Mutating an antibody against the small subunit of nitrite reductase

The surface covered by this antibody Fv, on the small subunit of a bacterial NADH-dependent nitrite reductase, consisted of several strands, nearby loops and the C-terminal tail. It mixed aliphatic and aromatic side chains with lysines and glutamates. All structures and binding outcomes described here were computed, and none was measured.

Target sequence: MAWYKITEVESIPSMGSRIVKIGEIEIAIFKTKDGSIFAINNICPHKQGKLSEGLVHENVVTCPLHNWDVDLASGEALGNDSGCTNVYESKIEDGLVYLNFITK

Starting antibody: VH: QVQLVQSGAEVKKPGASVKVSCKASGYTPTLNGFHWVRQAPGQGLEWMGYIELDRPETSYHQNFKDRVTMTRDTSISTAYMELSRLRSDDTAVYYCARDLVDEGTLIPFAIWGQGTTVTVSS VL: DIVMSQSPSSLSASVGDRVTITCKSSQSVINSQVGQNALAWYQQKPGKSPKLLIYWASYRASGVPDRFSGSGSGTDFTLTISSLQPEDFATYYCQQYYDGVTFGQGTKLEIK

Predicted complex (target, then binder):
């Protein structure tokens, strides 16, 4: 299992996000009010809206394109919507955010 | 910016061990673990393994698993590769390389050391 | 190990030519978590360490001229040099980093 050091926790705005690029894929790293970190694919599950541009509230982000609510921990659309975006393992050690990309 | 500077050339006899160092110098971006790659004269590139930066976790290629030890000293930003029970076919240039995250972009094997020539002769 | 097979093993070309080098992996190198090809290309000149040209199959490393491009997916990959320059004569390696790391055997590009 390979853990990649990505960025400082302090560089991620509270109730906001930062982007990590892996080729053409963007991963949004969200920080909630309690300082928790969630890493999910930046593309809204239903449409191609960018979740990093959405409103973060509690552990949910509202996609700006069609107001879909996406759970940050599961990547699942909530309410009457269906769909899921990928979630990635993350951790915080010594003030740094790490992501895990399982390589097979 | 960041450079990887390796220890100098080594001449060894069969059965000995060699320990090569790799030190990061210059500006300190988001650097990740250390890979070790070797190249025998006139041959291609052969990955030996890697060591993670934040934990002493290692991953060794099967061909080296019994003879290689990779370590690090974070206080001086240095990684080490030790190869034991040397044979004449271990004669090669040994490189270190590191992954980089540059402004949110993950770039594998972005930075390479200059190489360390190890000659094993009887 | 995933075997990386390059073609051709060597070739001669003139300045200004378009050059194509292929690389085939024994299995798919698509990382399932990100859907990206874990494939890189390197240039190596005699006596020098390898220089990263392309990563994630198609992304140029910083400072690499835009005449270098990478393409392909899964098992079949191509490095293209659109208009060969004198400084491009070198050996080129493909590399997978999907499962462990393996390199192709290299392609030596010589001046005609």
């Amino acid at each position: 299992m390979a853990w990649y050091k990505i960025t400082e926790v302090e560089s991620i705005p509270s109730m906001g996000s930062r982007i990590v690029k892996i080729g053409e894929i963007e991963i949004a790293i969200f920080k909630t009010k309690d300082g928790s970190i969630f890493a999910i694919n930046n593309i809204c599950p239903h449409k191609q809206g960018k979740l990093s541009e959405g409103l973060v509230h509690e552990n949910v982000v509202t996609c700006p394109l069609h107001n879909w609510d996406v759970d940050l921990a599961s990547g699942e659309a909530l309410g009457n919507d269906s769909g899921c975006t990928n979630v990635y393992e993350s951790k915080i050690e010594d003030g740094l955010v790490y992501l895990n990309f399982i390589t097979k | 910016q960041v450079q990887l500077v390796q220890s100098g050339a080594e001449v060894k006899k069969p059965g000995a061990s060699v320990k090569v160092s790799c030190k990061a110098s210059g500006y300190t971006p988001t650097l990740n673990g250390f890979h070790w790659v070797r190249q025998a004269p006139g041959q291609g590139l052969e990955w030996m393994g890697y060591i993670e930066l934040d934990r002493p976790e290692t991953s060794y290629h099967q061909n080296f698993k019994d003879r290689v030890t990779m370590t690090r000293d974070t206080s001086i930003s240095t990684a080490y590769m030790e190869l034991s029970r040397l044979r004449s076919d271990d004669t090669a240039v040994y490189y270190c390389a590191r992954d980089l995250v540059d402004e949110g972009t993950l770039i594998p094997f972005a930075i390479w050391g200059q190489g360390t020539t190890v000659t094993v002769s009887s | 190990d995933i075997v990386m097979s390059q073609s051709p093993s060597s070739l001669s070309a003139s300045v200004g030519d378009r050059v194509t080098i292929t690389c085939k992996s024994s299995q798919s190198v698509i990382n399932s978590q990100v859907g990206q090809n874990a494939l890189a290309w390197y240039q190596q000149k005699p006596g020098k360490s390898p220089k990263l040209l392309i990563y994630w199959a198609s992304y140029r490393a910083s400072g690499v001229p835009d005449r270098f491009s990478g393409s392909g997916s899964g098992t079949d990959f191509t490095l293209t040099i659109s208009s060969l320059q004198p400084e491009d004569f070198a050996t080129y390696y493909c590399q997978q980093y999907y499962d462990g790391v393996t390199f192709g055997q290299g392609t030596k590009l010589e001046i005609k």

Antibody residues carry the prefix H: (heavy chain) or L: (light chain), and target residues have none. Numbering runs sequentially along each chain.

1. The first design changed W to Q at position L:56 in CDR-L2, where the tryptophan lay against I22 and G23. It ranked lower than the starting antibody, which remained the running best. The binder adopted a different pose, with the glutamine only grazing I102 and T103. The broad indole ring probably helped to seat the light chain.

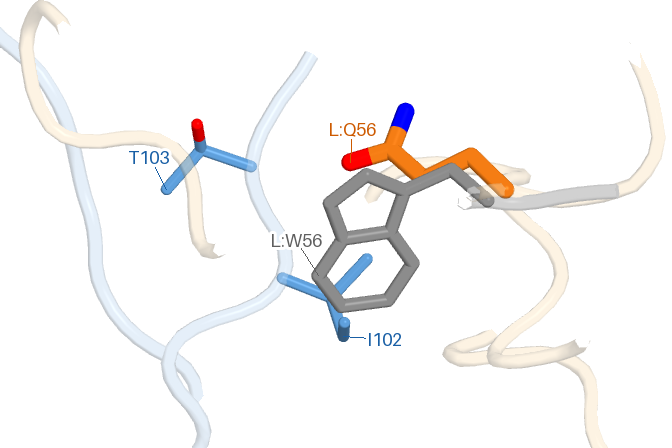
W to Q at L:56 near I102 and T103, with the old binder laid onto the new pose, the old side chain gray, the new one orange and target residues blue. In every panel, a dashed line is a polar contact in that particular model; the discussion ignores those that don't recur across predictions.

2. In CDR-L1, L:N31 made only glancing contact with F101 and I102. With N to Y at position L:31, predicted affinity rose, and this design became the running best. The tyrosine packed against both residues, and H:R55 gained a salt bridge to E93. An aromatic ring likely suited this nonpolar stretch better than a short amide.

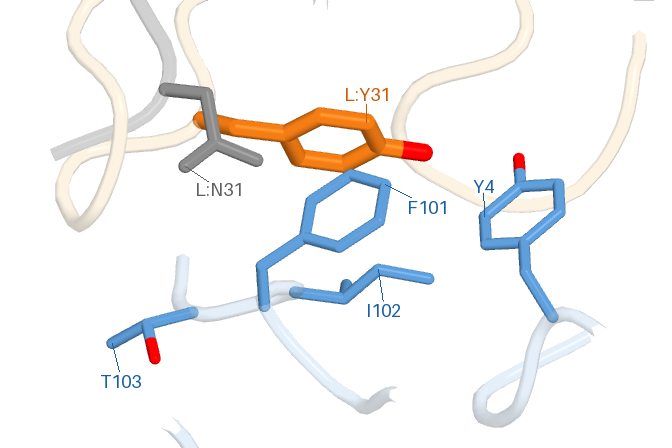
N to Y at L:31, with Y4, F101, I102 and T103.

3. Next came S to I at position L:32, whose serine hydrogen-bonded to the backbone of T103. The design was a poorer predicted binder and was dropped. Isoleucine found no lasting contact, although L:Q33 picked up a hydrogen bond to T103. A branched, nonpolar side chain may have fitted this part of the loop badly.

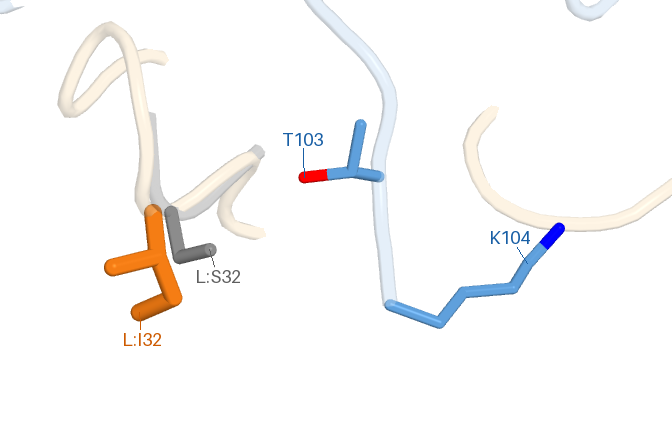
S to I at L:32, with T103 and K104.

4. Two CDR-H1 mutations came together: Y to D at position H:27, which brushed E8, and L to F at position H:31, whose backbone hydrogen-bonded to K5. Predicted affinity fell sharply, and neither was kept. Neither new residue held a steady contact, and packing on Y4, I6 and F101 was lost elsewhere. The loop may have been disturbed, but this design could not separate the two effects.

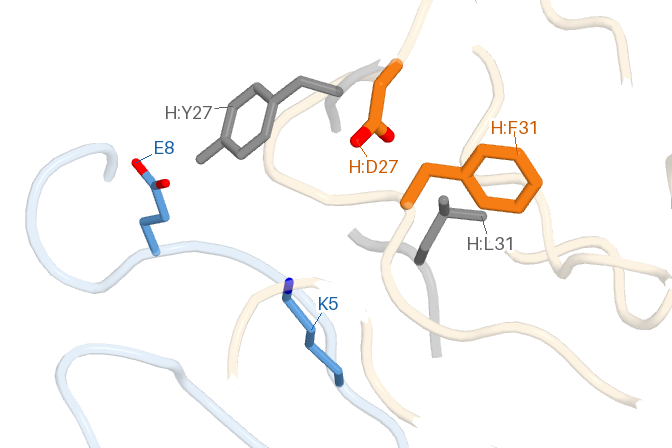
Y to D at H:27 and L to F at H:31, with K5 and E8.

5. H:N32 rested on Y4 and K5 and hydrogen-bonded to the K5 backbone. After N to M at position H:32, the modelled interface deteriorated greatly. Methionine retained only the packing on K5, and CDR-H3 lost contacts with I6 and F101. The small polar amide probably anchored the loop to this strand.

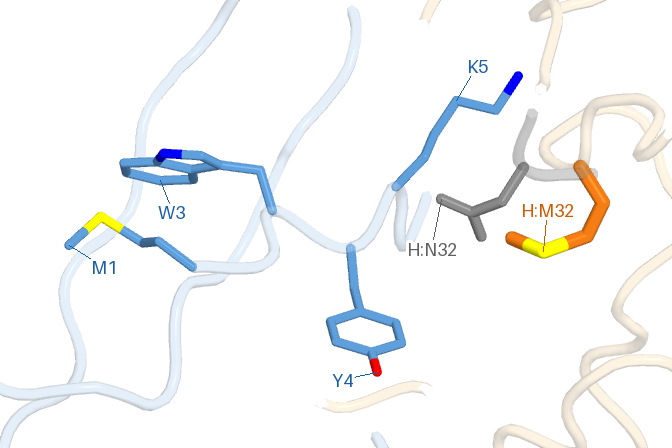
N to M at H:32, with M1, W3, Y4 and K5.

6. The mutation I to L at position L:30 altered a residue that scarcely reached T103. This design ranked far lower than the running best. Leucine made no stable contact, and heavy-chain contacts rearranged. So faint an original contact did not explain the loss, though isoleucine may have supported the shape of CDR-L1.

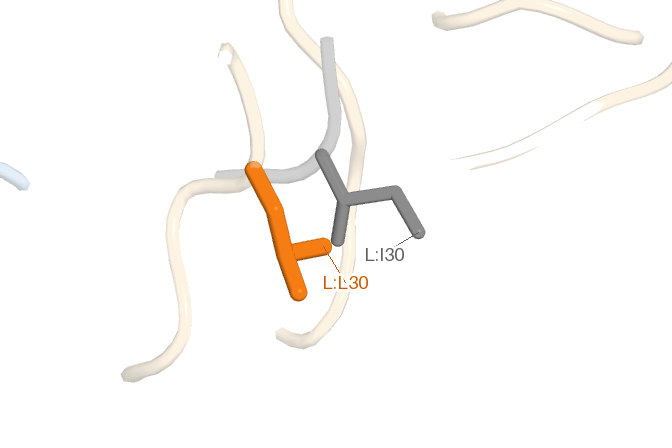
I to L at L:30, with no target residue close enough to be drawn.

7. In CDR-H3, H:L106 sat among Y4, I22 and F101 and formed a backbone hydrogen bond with K21. L to Y at position H:106 was predicted to diminish binding, so leucine stayed. Tyrosine kept the bond and reached I6 but lost F101, while H:N32 came off Y4. The longer, polar-tipped ring perhaps fitted this hydrophobic patch less well.

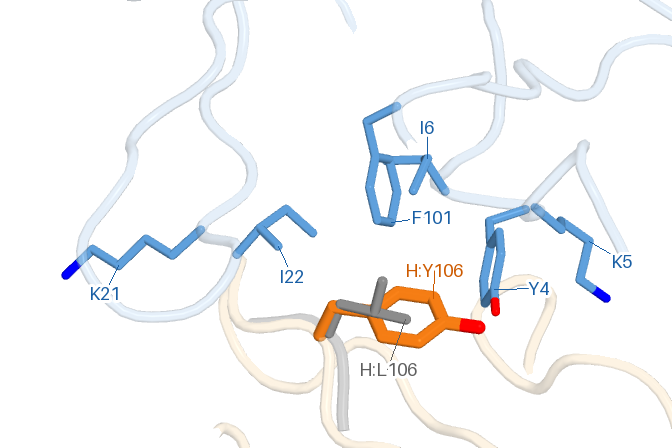
L to Y at H:106, with Y4, I6, K21, I22 and F101.

8. T to W at position H:30 replaced a threonine that skimmed K5, I6 and T7. The result was a much poorer predicted binder. Tryptophan packed on E8, while H:P29 lost its own contact there. That exchange hardly accounted for the drop, but the ring may have been too bulky for the loop.

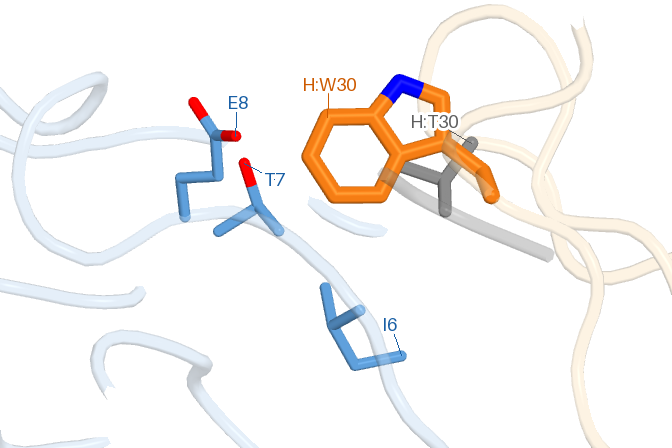
T to W at H:30, with I6, T7 and E8.

9. L:Q36 lay along I22, G23 and I25 and hydrogen-bonded to the backbone of E24. With Q to L at position L:36, predicted affinity fell steeply. The antibody could no longer be placed reliably on the target. Leucine's side chain cannot form hydrogen bonds, so losing the bond to E24 was a plausible cause.

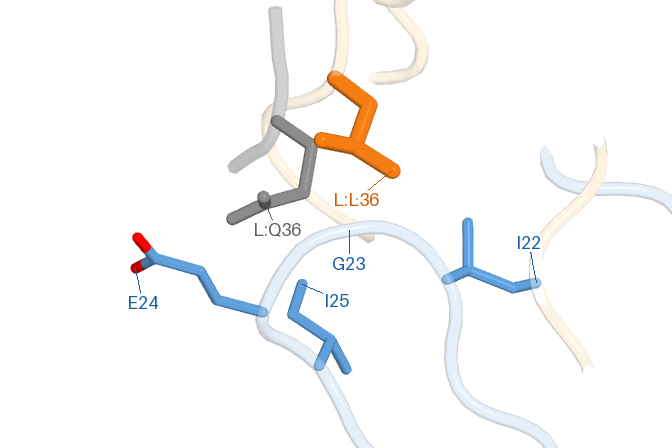
Q to L at L:36, with I22, G23, E24 and I25.

10. This design combined L to I at position H:106, which touched Y4, I22 and F101, with Q to L at position L:33, which touched Y88, F101 and T103. The modelled interface improved, and both mutations entered the running best. H:I106 kept leucine's contacts, including the K21 bond, and added V20. L:L33 gave up F101 but gained a backbone hydrogen bond to N86. Isoleucine may have filled the patch more snugly, although this comparison could credit neither mutation alone.

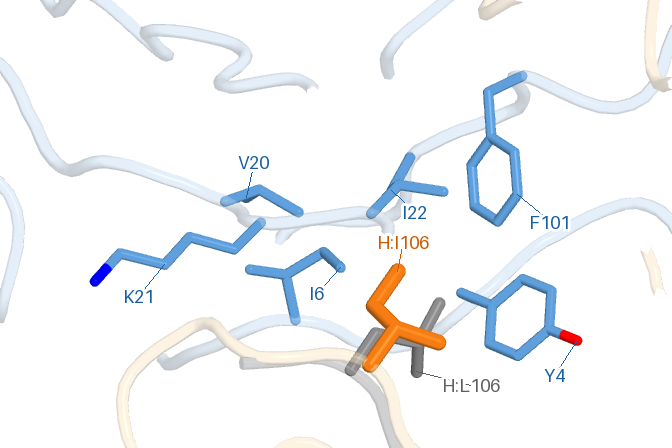
L to I at H:106, with Y4, V20, K21, I22 and F101.

11. D to F at position H:99, which packed on and hydrogen-bonded to Y4, was paired with Y to E at position L:98, which leaned on K104. Predicted affinity was essentially unchanged, and the running best stood. Phenylalanine still packed on Y4, glutamate had no steady partner, and L:S32 lost its bonds to T103. Either the lost contacts mattered little, or new packing by L:L33 and L:Q36 offset them.

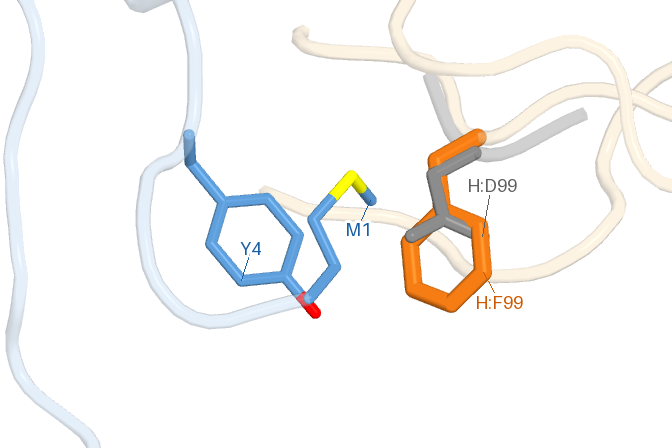
D to F at H:99, with M1 and Y4.

12. By now L:W56 covered F101 as well as I22 and G23. W to S at position L:56 was predicted to diminish binding severely, and no dependable pose emerged. Together with the glutamine result, this suggested that smaller polar residues could not replace the ring's wide nonpolar face.

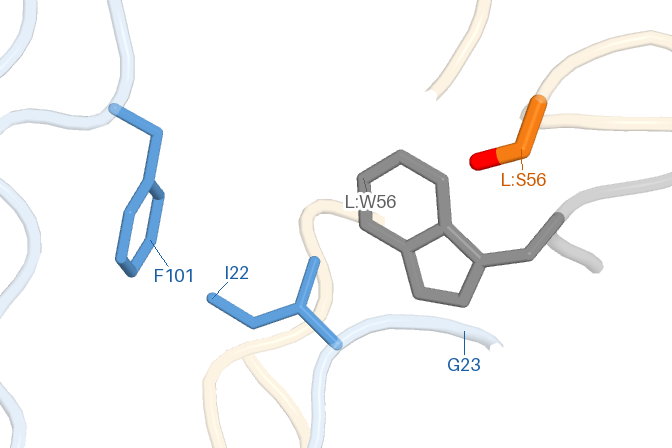
W to S at L:56, with I22, G23 and F101.

13. N to W at position H:32 replaced the asparagine that engaged Y4 and K5. The design ranked far lower. The pose shifted and tryptophan merely brushed K5 and I6, although new salt bridges formed from CDR-H2. Like methionine, it lost the bond to the K5 backbone, which pointed to a need for asparagine's size and hydrogen bonding.

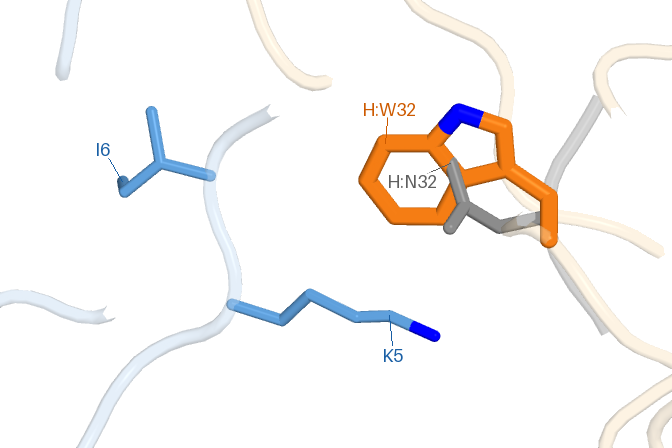
N to W at H:32 near K5 and I6, with the old binder laid onto the new pose.

14. L to F at position H:31, where the backbone bonded to K5, was then made alone. The modelled interface deteriorated markedly. That bond survived, while L:L33 lost its backbone bond to Y88, so the local contacts offered little explanation. This mutation might have been enough to cause the fall in design 4.

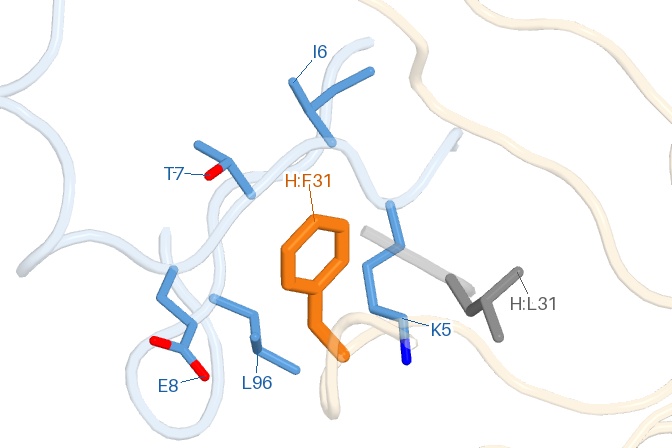
L to F at H:31 near K5, I6, T7, E8 and L96, with the old binder laid onto the new pose.

15. Y to N at position L:31 and L to Q at position L:33 restored two starting residues. The tyrosine had packed on F101 and I102, and the leucine on Y88 and T103. The design ranked about level with the running best, which was retained. Asparagine only grazed F101, but glutamine took up F101 and I102, perhaps compensating. As H:I106 was the sole remaining difference from the start, it appeared beneficial by itself.

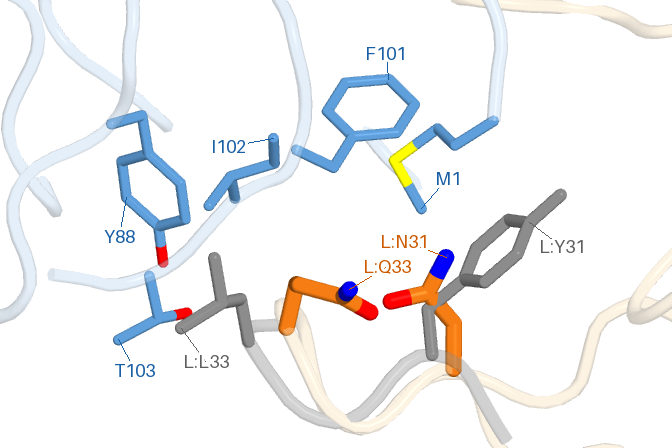
Y to N at L:31 and L to Q at L:33, with Y88, F101, I102 and T103.

16. S to K at position L:32, which bonded to T103, came with L to I at position L:33, whose backbone bonded to N86 and Y88. Predicted affinity held about steady, and neither was adopted. Those bonds disappeared, lysine just reached K104, and isoleucine packed on Y88 and F101. The T103 bonds thus seemed dispensable, and their loss alone was unlikely to explain design 3.

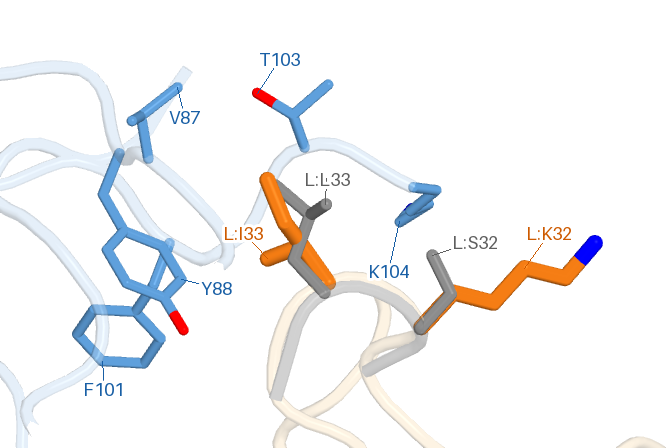
S to K at L:32 and L to I at L:33, with Y88, F101, T103 and K104.

17. In CDR-L3, L:D99 packed against K104 and formed a salt bridge with it. D to S at position L:99 was predicted to boost binding and joined the running best. Serine made no steady contact, while L:L33 gained packing on F101 and K104, and CDR-L1 lost bonds to T103 and N86. The contacts did not settle why, but the salt bridge may not have repaid the cost of stripping water from its charges.

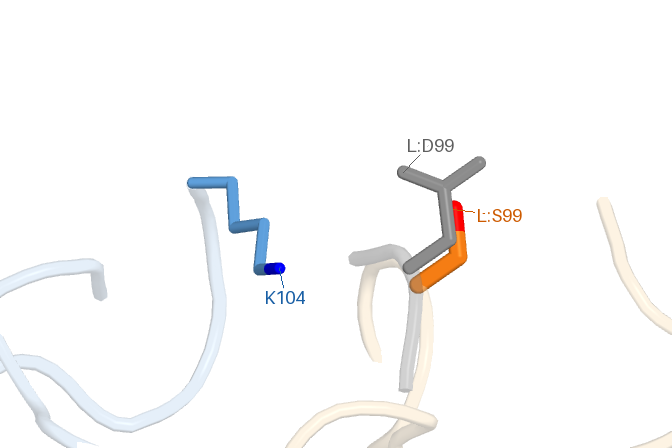
D to S at L:99, with K104.

Design 17 was the best overall and ranked far higher than the start. It carried L to I at H:106, N to Y at L:31, Q to L at L:33 and D to S at L:99.

Final antibody: VH: QVQLVQSGAEVKKPGASVKVSCKASGYTPTLNGFHWVRQAPGQGLEWMGYIELDRPETSYHQNFKDRVTMTRDTSISTAYMELSRLRSDDTAVYYCARDLVDEGTIIPFAIWGQGTTVTVSS VL: DIVMSQSPSSLSASVGDRVTITCKSSQSVIYSLVGQNALAWYQQKPGKSPKLLIYWASYRASGVPDRFSGSGSGTDFTLTISSLQPEDFATYYCQQYYSGVTFGQGTKLEIK

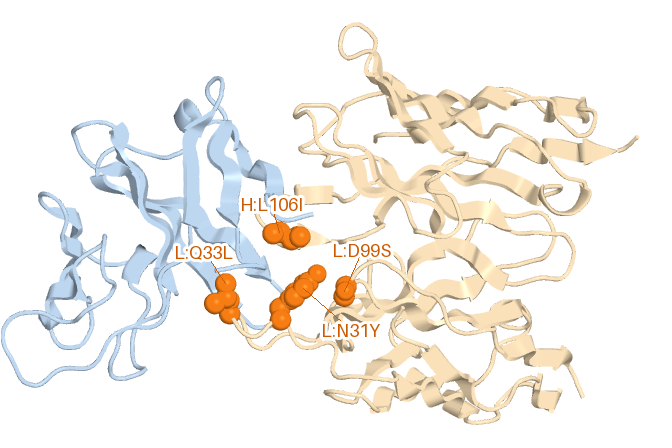
The whole final complex, with the target pale blue, the binder pale orange and side chains that differ from the start as orange spheres.

Against this target, the predictions favor nonpolar coverage of Y4, V20, I22 and F101. That means a branched aliphatic residue at H:106, preferably isoleucine, and tryptophan at L:56. Around this patch, they favor amides that hydrogen-bond to the target's backbone: asparagine at H:32 for K5 and glutamine at L:36 for E24. Contacts with the tail appear more flexible, with tyrosine at L:31 helpful in one setting, several residues tolerated at L:33, and serine preferred to aspartate at L:99. The predictions argue against large aromatics at H:30 to H:32, tyrosine at H:106, small polar residues at L:56 and isoleucine at L:32. They also favor keeping isoleucine at L:30, where even a conservative change with almost no target contact was costly.